Mutations in a helical minibinder directed at a DUF3077 domain-containing protein

The target was a DUF3077 domain-containing protein, or possibly a single domain of it. Its site was largely helical, with nonpolar side chains interspersed among polar and charged ones, and was contacted by both helices of an 84-residue minibinder. All structures and binding effects described here were inferred by computation, and none was observed experimentally.

Target sequence: MTRSRELYNNIDAHLRVIRGLAVILMDNDCFKTEATGHAPAQLDAENEMSIHEAVHLLSDQAQHELIELVDLLGGTPA

Starting binder sequence: KKKDKDDKDEKEEALEILDNLMKSAKEVLDVLKKAKEYIEKDKKKNGNNGDSDKFVELLDEKIDTLKSMIKIIEEAEEKIKKKK

Modelled complex:
């Protein structure tokens, strides 16, 4: 279970970062929608795209690690 | 030998780990869905925004990834529960 716990910790950390980045994206989009008339978006388009790319990379990595973790937990014990 | 030798403890730890990850993934999924909803609301109120269409696509991709992760976890939990 030690390797499984390391994978769990990594995936959990990735999900926490993804959630934080997703909250930033949500707040930025909420700000655009609810800011009537005079509040600009907090992110420029380049920074918003960079956050989307980070979420993608972290999500992809978390998914790969999850597949490995599931294999360890449901497969043959090492 | 006070450590457990109980196979059920190992099974329960696996299910607990997976349940925690599923909860975390669902929280991320909810935030991503809300971000998408706000973009769609903005589009409805203020008309089409060219950048907004791109970001909806990207959010949809991540939403699908998180849904896939949740499904992987659910299937793994079912498989572990069936193991005796």
């Amino acid at each position: 279970m030690t390797r499984s716990r390391e994978l769990y910790n990594n995936i959990d950390a990735h999900l926490r970062v993804i959630r934080g980045l997703a909250v930033i994206l949500m707040d930025n989009d909420c700000f655009k929608t609810e800011a009537t008339g005079h509040a600009p978006a907090q992110l420029d388009a380049e920074n918003e795209m960079s956050i989307h790319e980070a979420v993608h990379l972290l999500s992809d990595q978390a998914q790969h690690e999850l597949i490995e973790l599931v294999d360890l937990l449901g497969g043959t014990p090492a | 030998k006070k450590k457990d030798k109980d196979d059920k403890d190992e099974k329960e730890e696996a299910l607990e780990i997976l349940d925690n990850l599923m909860k975390s993934a669902k929280e991320v999924l909810d935030v991503l869905k809300k971000a998408k909803e706000y973009i769609e609301k903005d589009k409805k109120k203020n008309g089409n925004n060219g950048d907004s269409d791109k970001f909806v696509e990207l959010l949809d991709e991540k939403i699908d990834t998180l849904k896939s992760m949740i499904k992987i976890i659910e299937e793994a939990e079912e498989k572990i529960k069936k193991k005796k």

Each mutant was made from, and compared with, the baseline, meaning the best design up to that point. All mutations were in the binder, and residues of the target are identified as such.

V28A + V31A was predicted to improve binding. In the first helix, Val28 had touched target Leu15, Ile18 and Arg19, and Val31 target Ala22 and Val23, whereas both alanines rested against target Arg19. Nearby, Ser24 gained a hydrogen bond to target Asp12, and Ala25 reached target Leu15. Small, helix-favoring side chains may have let this stretch sit closer, although neither mutation was tested alone. This mutant became the baseline.

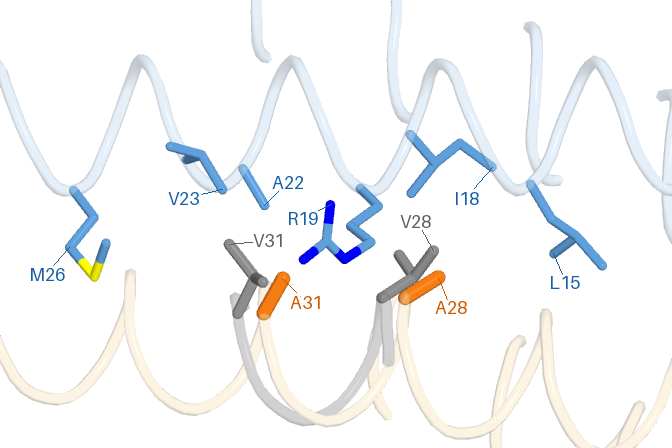
V28A + V31A near target Leu15, Ile18, Arg19, Ala22 and Val23, with old side chains in gray, new ones in orange and target residues in blue. Here and below, any dashes link polar atoms that lie close in one sampled model; the description keeps to bonds found in a majority of the models.

The computed effect of L59E + A76W on binding was negative. In the second helix, Glu59 stayed against target His52, and Trp76 added target Gly74 to the alanine's contact with target Val70. Lys62 switched its hydrogen bond from target His56 to His52, and Asp42 came near the like-charged target Asp29. That repulsion, the added charge or the indole's bulk could have been responsible.

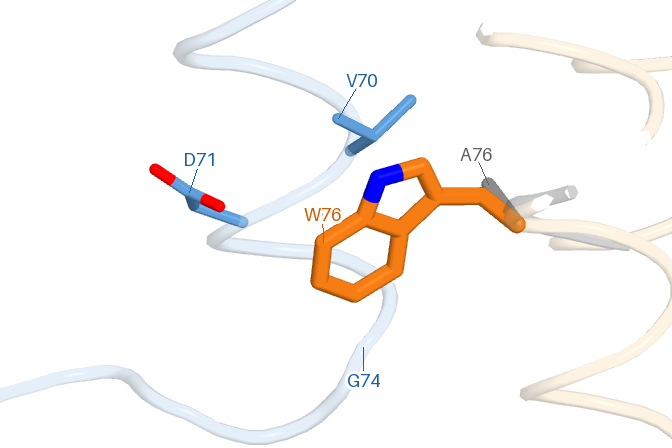
A76W beside target Val70, Asp71 and Gly74.

Against the target, E13W + L18Y was predicted to perform on par with the baseline. Trp13 exchanged a salt bridge with target Arg5 for packing against target Met1, Ser4 and Arg5. Tyr18 retained target Leu73 and also reached Val70, while Ala14 and Ile80 lost touch with target Leu73. The gains and losses may have cancelled, and the baseline was kept.

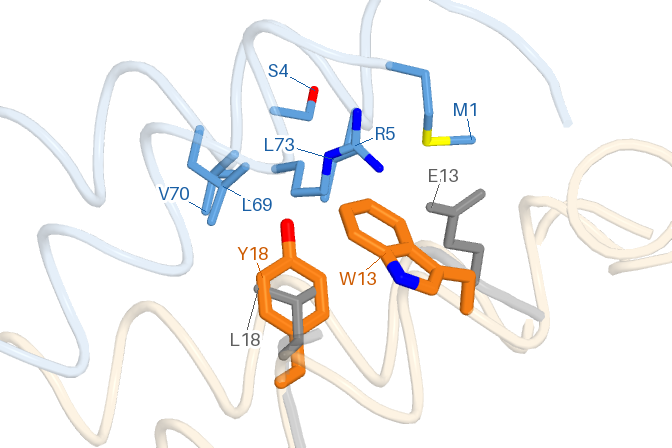
E13W + L18Y with target Met1, Ser4, Arg5, Val70 and Leu73.

Following I17F + I39V + L66P + K83E, the binder was expected to bind more weakly. Phe17 extended from target Tyr8 to Ser4 and Arg5, and Val39 made a backbone hydrogen bond with target Asp29. Glu83, however, lacked the lysine's hydrogen bond to the backbone of target Gly74, and Lys62 lost its bond to target His56. Leu66 had only grazed the target, but a mid-helix proline lacks the amide hydrogen that the helix needs, making it a plausible cause.

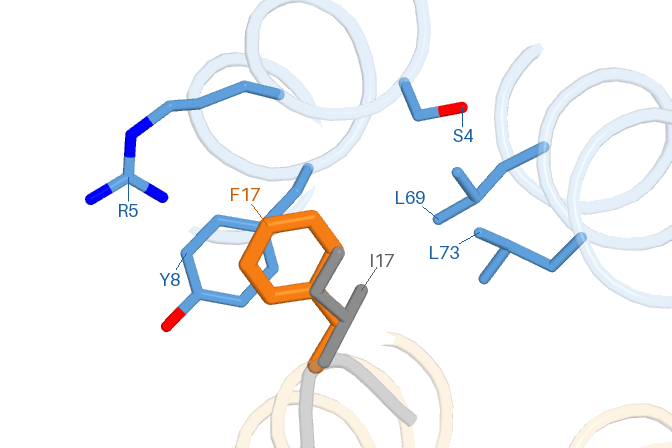
I17F near target Ser4, Arg5 and Tyr8.

With N20R + F55Y, predicted binding held steady. Arg20 lay against target Tyr8 as the asparagine had, and Tyr55 kept the phenylalanine's contacts with target Glu48, Met49 and His52. Neither the new charge nor the hydroxyl found a polar partner, and the baseline stood.

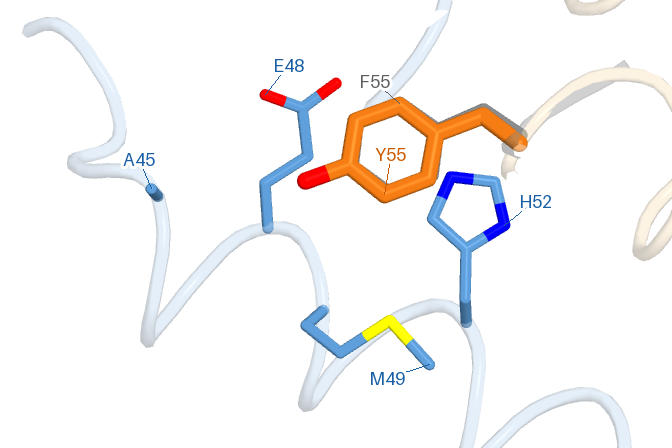
F55Y beside target Glu48, Met49 and His52.

The modelled effect of A14D + L32P + I39E + I80V on binding was negative. Asp14 placed a charge against the nonpolar target Leu73. Pro32, within the first helix, kept target Ala22 but lost Ile18. Glu39 formed a salt bridge with target Lys32 yet lay close to the acidic target Asp29 and Glu48, and the shorter Val80 no longer reached target Gly74. With several likely liabilities, no single one could be blamed.

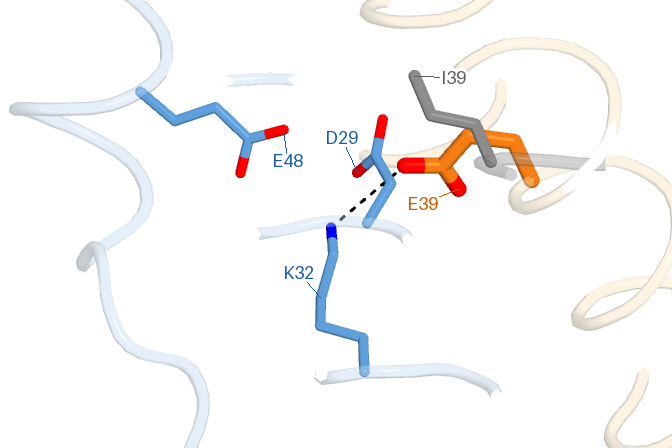
I39E among target Asp29, Lys32 and Glu48.

L32S + I39V + I72T + K83F performed worse than the baseline in the predictions. Ser32 scarcely reached target Ile18 and Ala22, which the leucine had covered, and Thr72 kept target Leu66 but lost Val70. Val39, like the isoleucine, only brushed target Asp29. Phe83 gave up the hydrogen bond to target Gly74, and Lys62 left target His56. Thinner nonpolar packing and fewer hydrogen bonds may both have contributed.

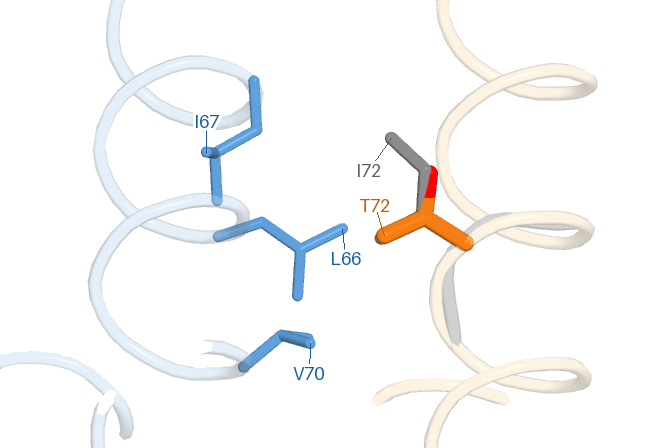
I72T near target Leu66, Ile67 and Val70.

Following S24R + F55Y, the binder was expected to bind about as strongly as before. Arg24 replaced the serine's hydrogen bond to target Asp12 with a salt bridge, but also approached the positively charged target Arg16, which may have offset any benefit. Tyr55 again reproduced the phenylalanine's contacts. Neither mutation was carried forward.

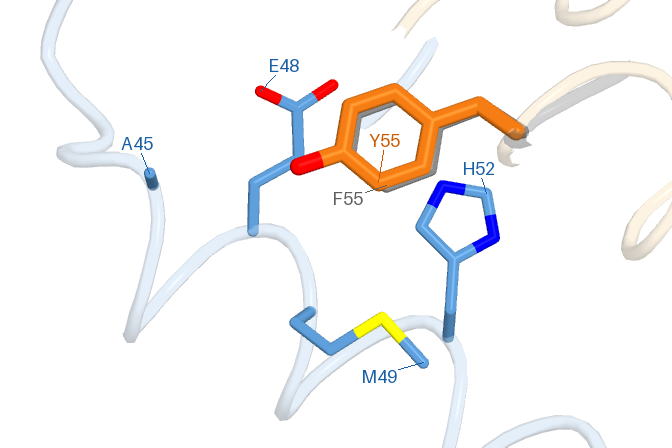
F55Y with target Glu48, Met49 and His52.

For T65S + I72N, the prediction was that binding held steady. Ser65 drew back from target Ser59 and Gln63, Asn72 retained only marginal contact with target Leu66 and Val70, and Ser68 lost its hydrogen bond to target Gln63. The contacts did not explain why these losses cost so little, but the result argued against position 72 alone accounting for the decline of the I72T-containing mutant. The baseline was unchanged.

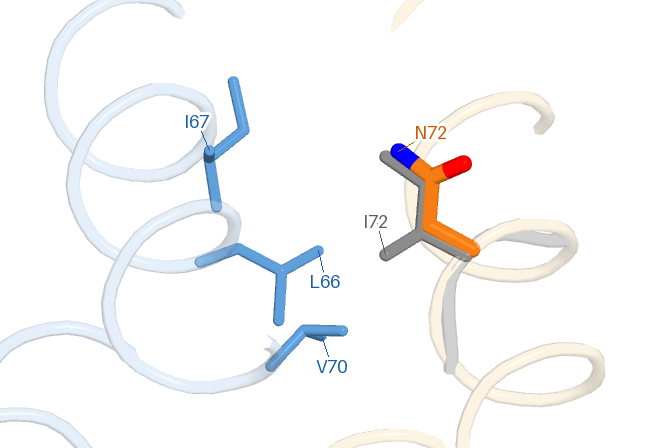
I72N near target Leu66, Ile67 and Val70.

The predicted effect of Y38Q + I39T + D42V + I73L on binding was positive. Late in the first helix, Gln38 kept the tyrosine's contacts with target Met26 and Cys30 but released Asp29. Thr39 hydrogen-bonded to that aspartate, which the isoleucine had hardly reached. Val42 spread from target Thr33 onto Asp29 and Lys32, and Lys45 also met target Thr33. In the second helix, Leu73 preserved the contact with target Leu66. Offering target Asp29 a hydroxyl while removing a neighboring negative charge plausibly helped, though no mutation was isolated. All four entered the baseline.

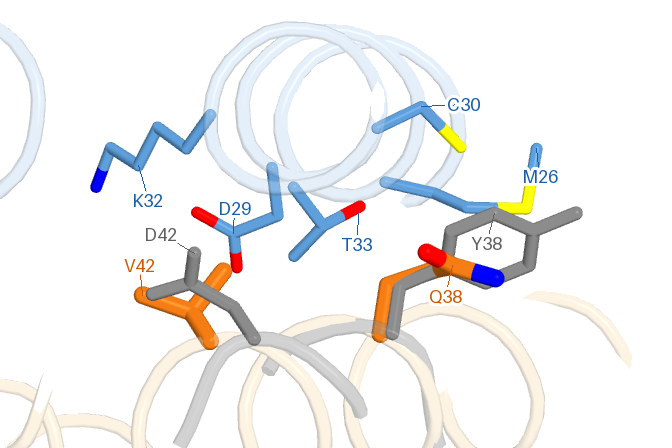
Y38Q + D42V beside target Met26, Asp29, Cys30, Lys32 and Thr33.

Against the target, F55N + E61G was computed to perform on par with the new baseline. Asn55 lost the ring's packing on target Met49, stayed against His52 and gained a hydrogen bond to Glu48, suggesting that a polar contact could stand in for an aromatic one here. Position 61 made no lasting target contact with either residue. The mutant was not adopted.

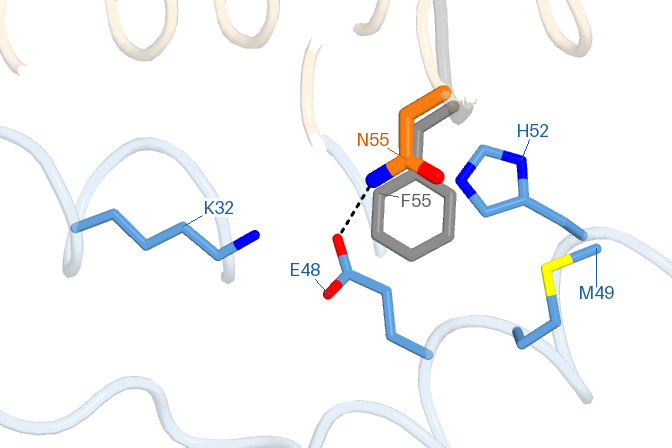
F55N near target Glu48, Met49 and His52.

Following E13P + L21Y + K45Y + F55Y, the binder was predicted to bind far more weakly. Pro13 lost both target Met1 and the salt bridge with Arg5. Leu21 had nestled among target Tyr8, Ile11 and Asp12, whereas Tyr21 kept only Ile11 and reached target Leu69. Tyr45 lost the lysine's hydrogen bond to the backbone of target Thr33, and Ala14 and Ile80 left target Leu73. Since Tyr55 kept its contacts and had appeared in neutral mutants, a distorted helix, crowding at position 21 or the lost lysine contact seemed likelier causes.

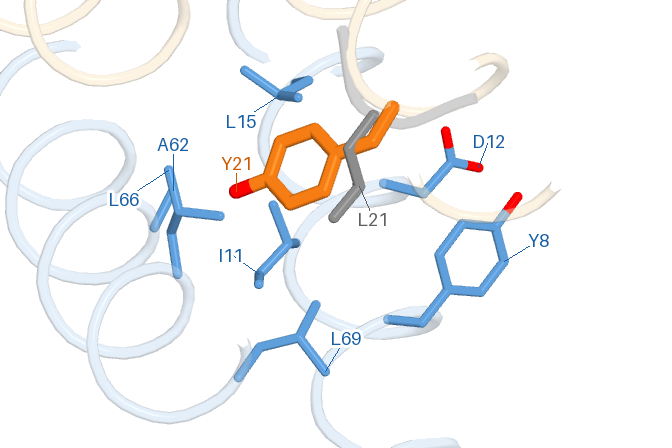
L21Y among target Tyr8, Ile11, Asp12, Leu15 and Leu69.

With S24A + K62Y, modelled binding held steady. Ala24 remained on target Leu15 but could not hydrogen-bond to target Asp12. Tyr62 kept the lysine's packing against target Val55 and His56, and replaced its hydrogen bond to His56 with bonds to the side chain and backbone of target His52. These exchanges may have balanced, and the baseline was retained.

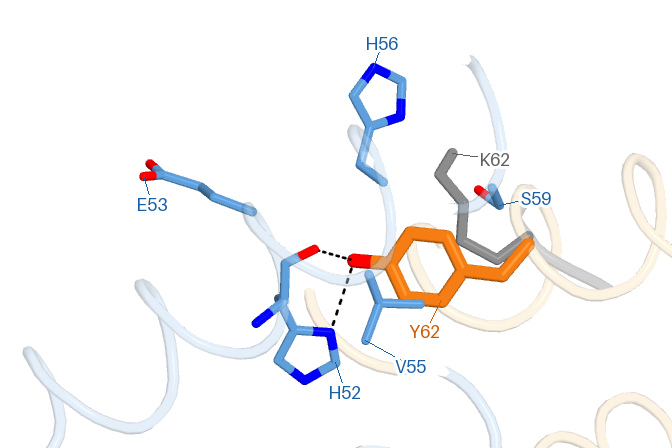
K62Y beside target His52, Val55 and His56.

The expected effect of L18N + L32I + I72M + K79F on binding was neutral. Asn18 lost the leucine's contact with target Leu73, while Ile32 preserved the packing on target Ile18 and Ala22. Met72 stayed on target Leu66 and shifted from Val70 to Ile67. Phe79 met target Gly74, Gly75 and Thr76, where the lysine had made no lasting contact, perhaps compensating for the loss at position 18. None was kept.

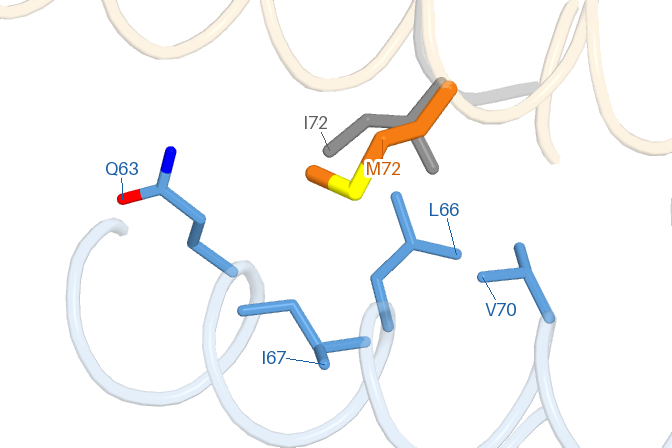
I72M near target Leu66, Ile67 and Val70.

K62Y + S68N matched the baseline in predicted performance and did not replace it. Tyr62 again hydrogen-bonded to target His52 instead of His56. Asn68 lost the serine's hydrogen bond to target Gln63, a bond that had also appeared dispensable in T65S + I72N.

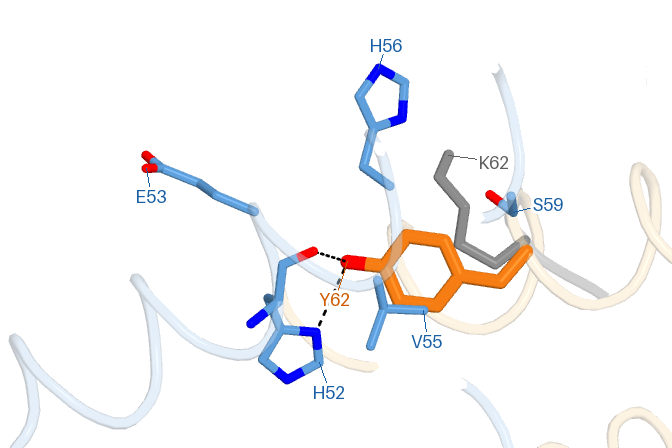
K62Y with target His52, Val55, His56 and Ser59.

Following K43L + K62Y, the binder was expected to bind as strongly as before. Position 43 had no stable target contact as lysine or leucine. Tyr62 repeated its bonds to target His52, while Leu58 lost target Met49. With its companion mutation away from the interface, this mutant gave the clearest indication that tyrosine was an even exchange for Lys62, and the baseline remained.

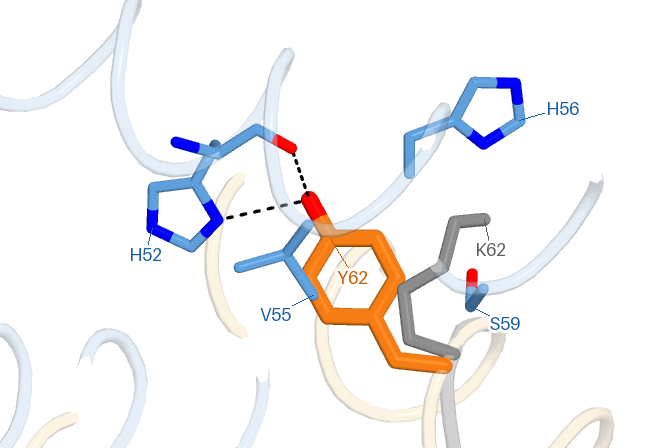
K62Y near target His52, Val55 and His56.

The best design overall carried V28A + V31A + Y38Q + I39T + D42V + I73L. It was predicted to bind better than the starting design, and its interface was modelled with confidence.

Final binder sequence: KKKDKDDKDEKEEALEILDNLMKSAKEALDALKKAKEQTEKVKKKNGNNGDSDKFVELLDEKIDTLKSMIKILEEAEEKIKKKK

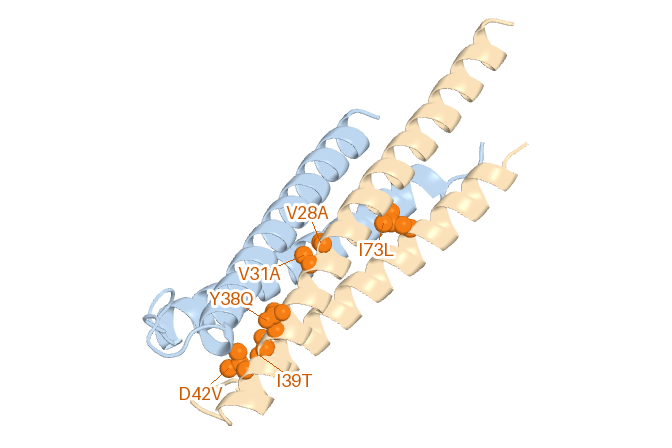
The final complex, with the target in pale blue, the binder in pale orange and side chains that differ from the start as orange spheres.

Taken together, the predictions favored a first helix with small side chains at positions 28 and 31, facing target Arg19, flanked by aliphatic ones: Leu21 against target Tyr8 and Ile11, and leucine or isoleucine at position 32 against target Ile18 and Ala22. Around target Asp29 and Thr33, they favored the uncharged combination of Gln38, hydrogen-bonding Thr39 and nonpolar Val42, with Lys45 reaching the target backbone. On the second helix, lysine or tyrosine at position 62 engaged the target's His52 and His56 region, while Met69, Leu73 and Ala76 covered target Leu66 and Val70. Positions 18, 20, 24, 55, 65, 68 and 72 accepted varied side chains without a predicted gain.

The predictions disfavored mutants with proline inside a helix, acidic residues near target Asp29 or Leu73, a small polar residue at position 32, or large aromatics at positions 21 and 76. Each of these features appeared alongside other mutations, so its individual cost remained an inference.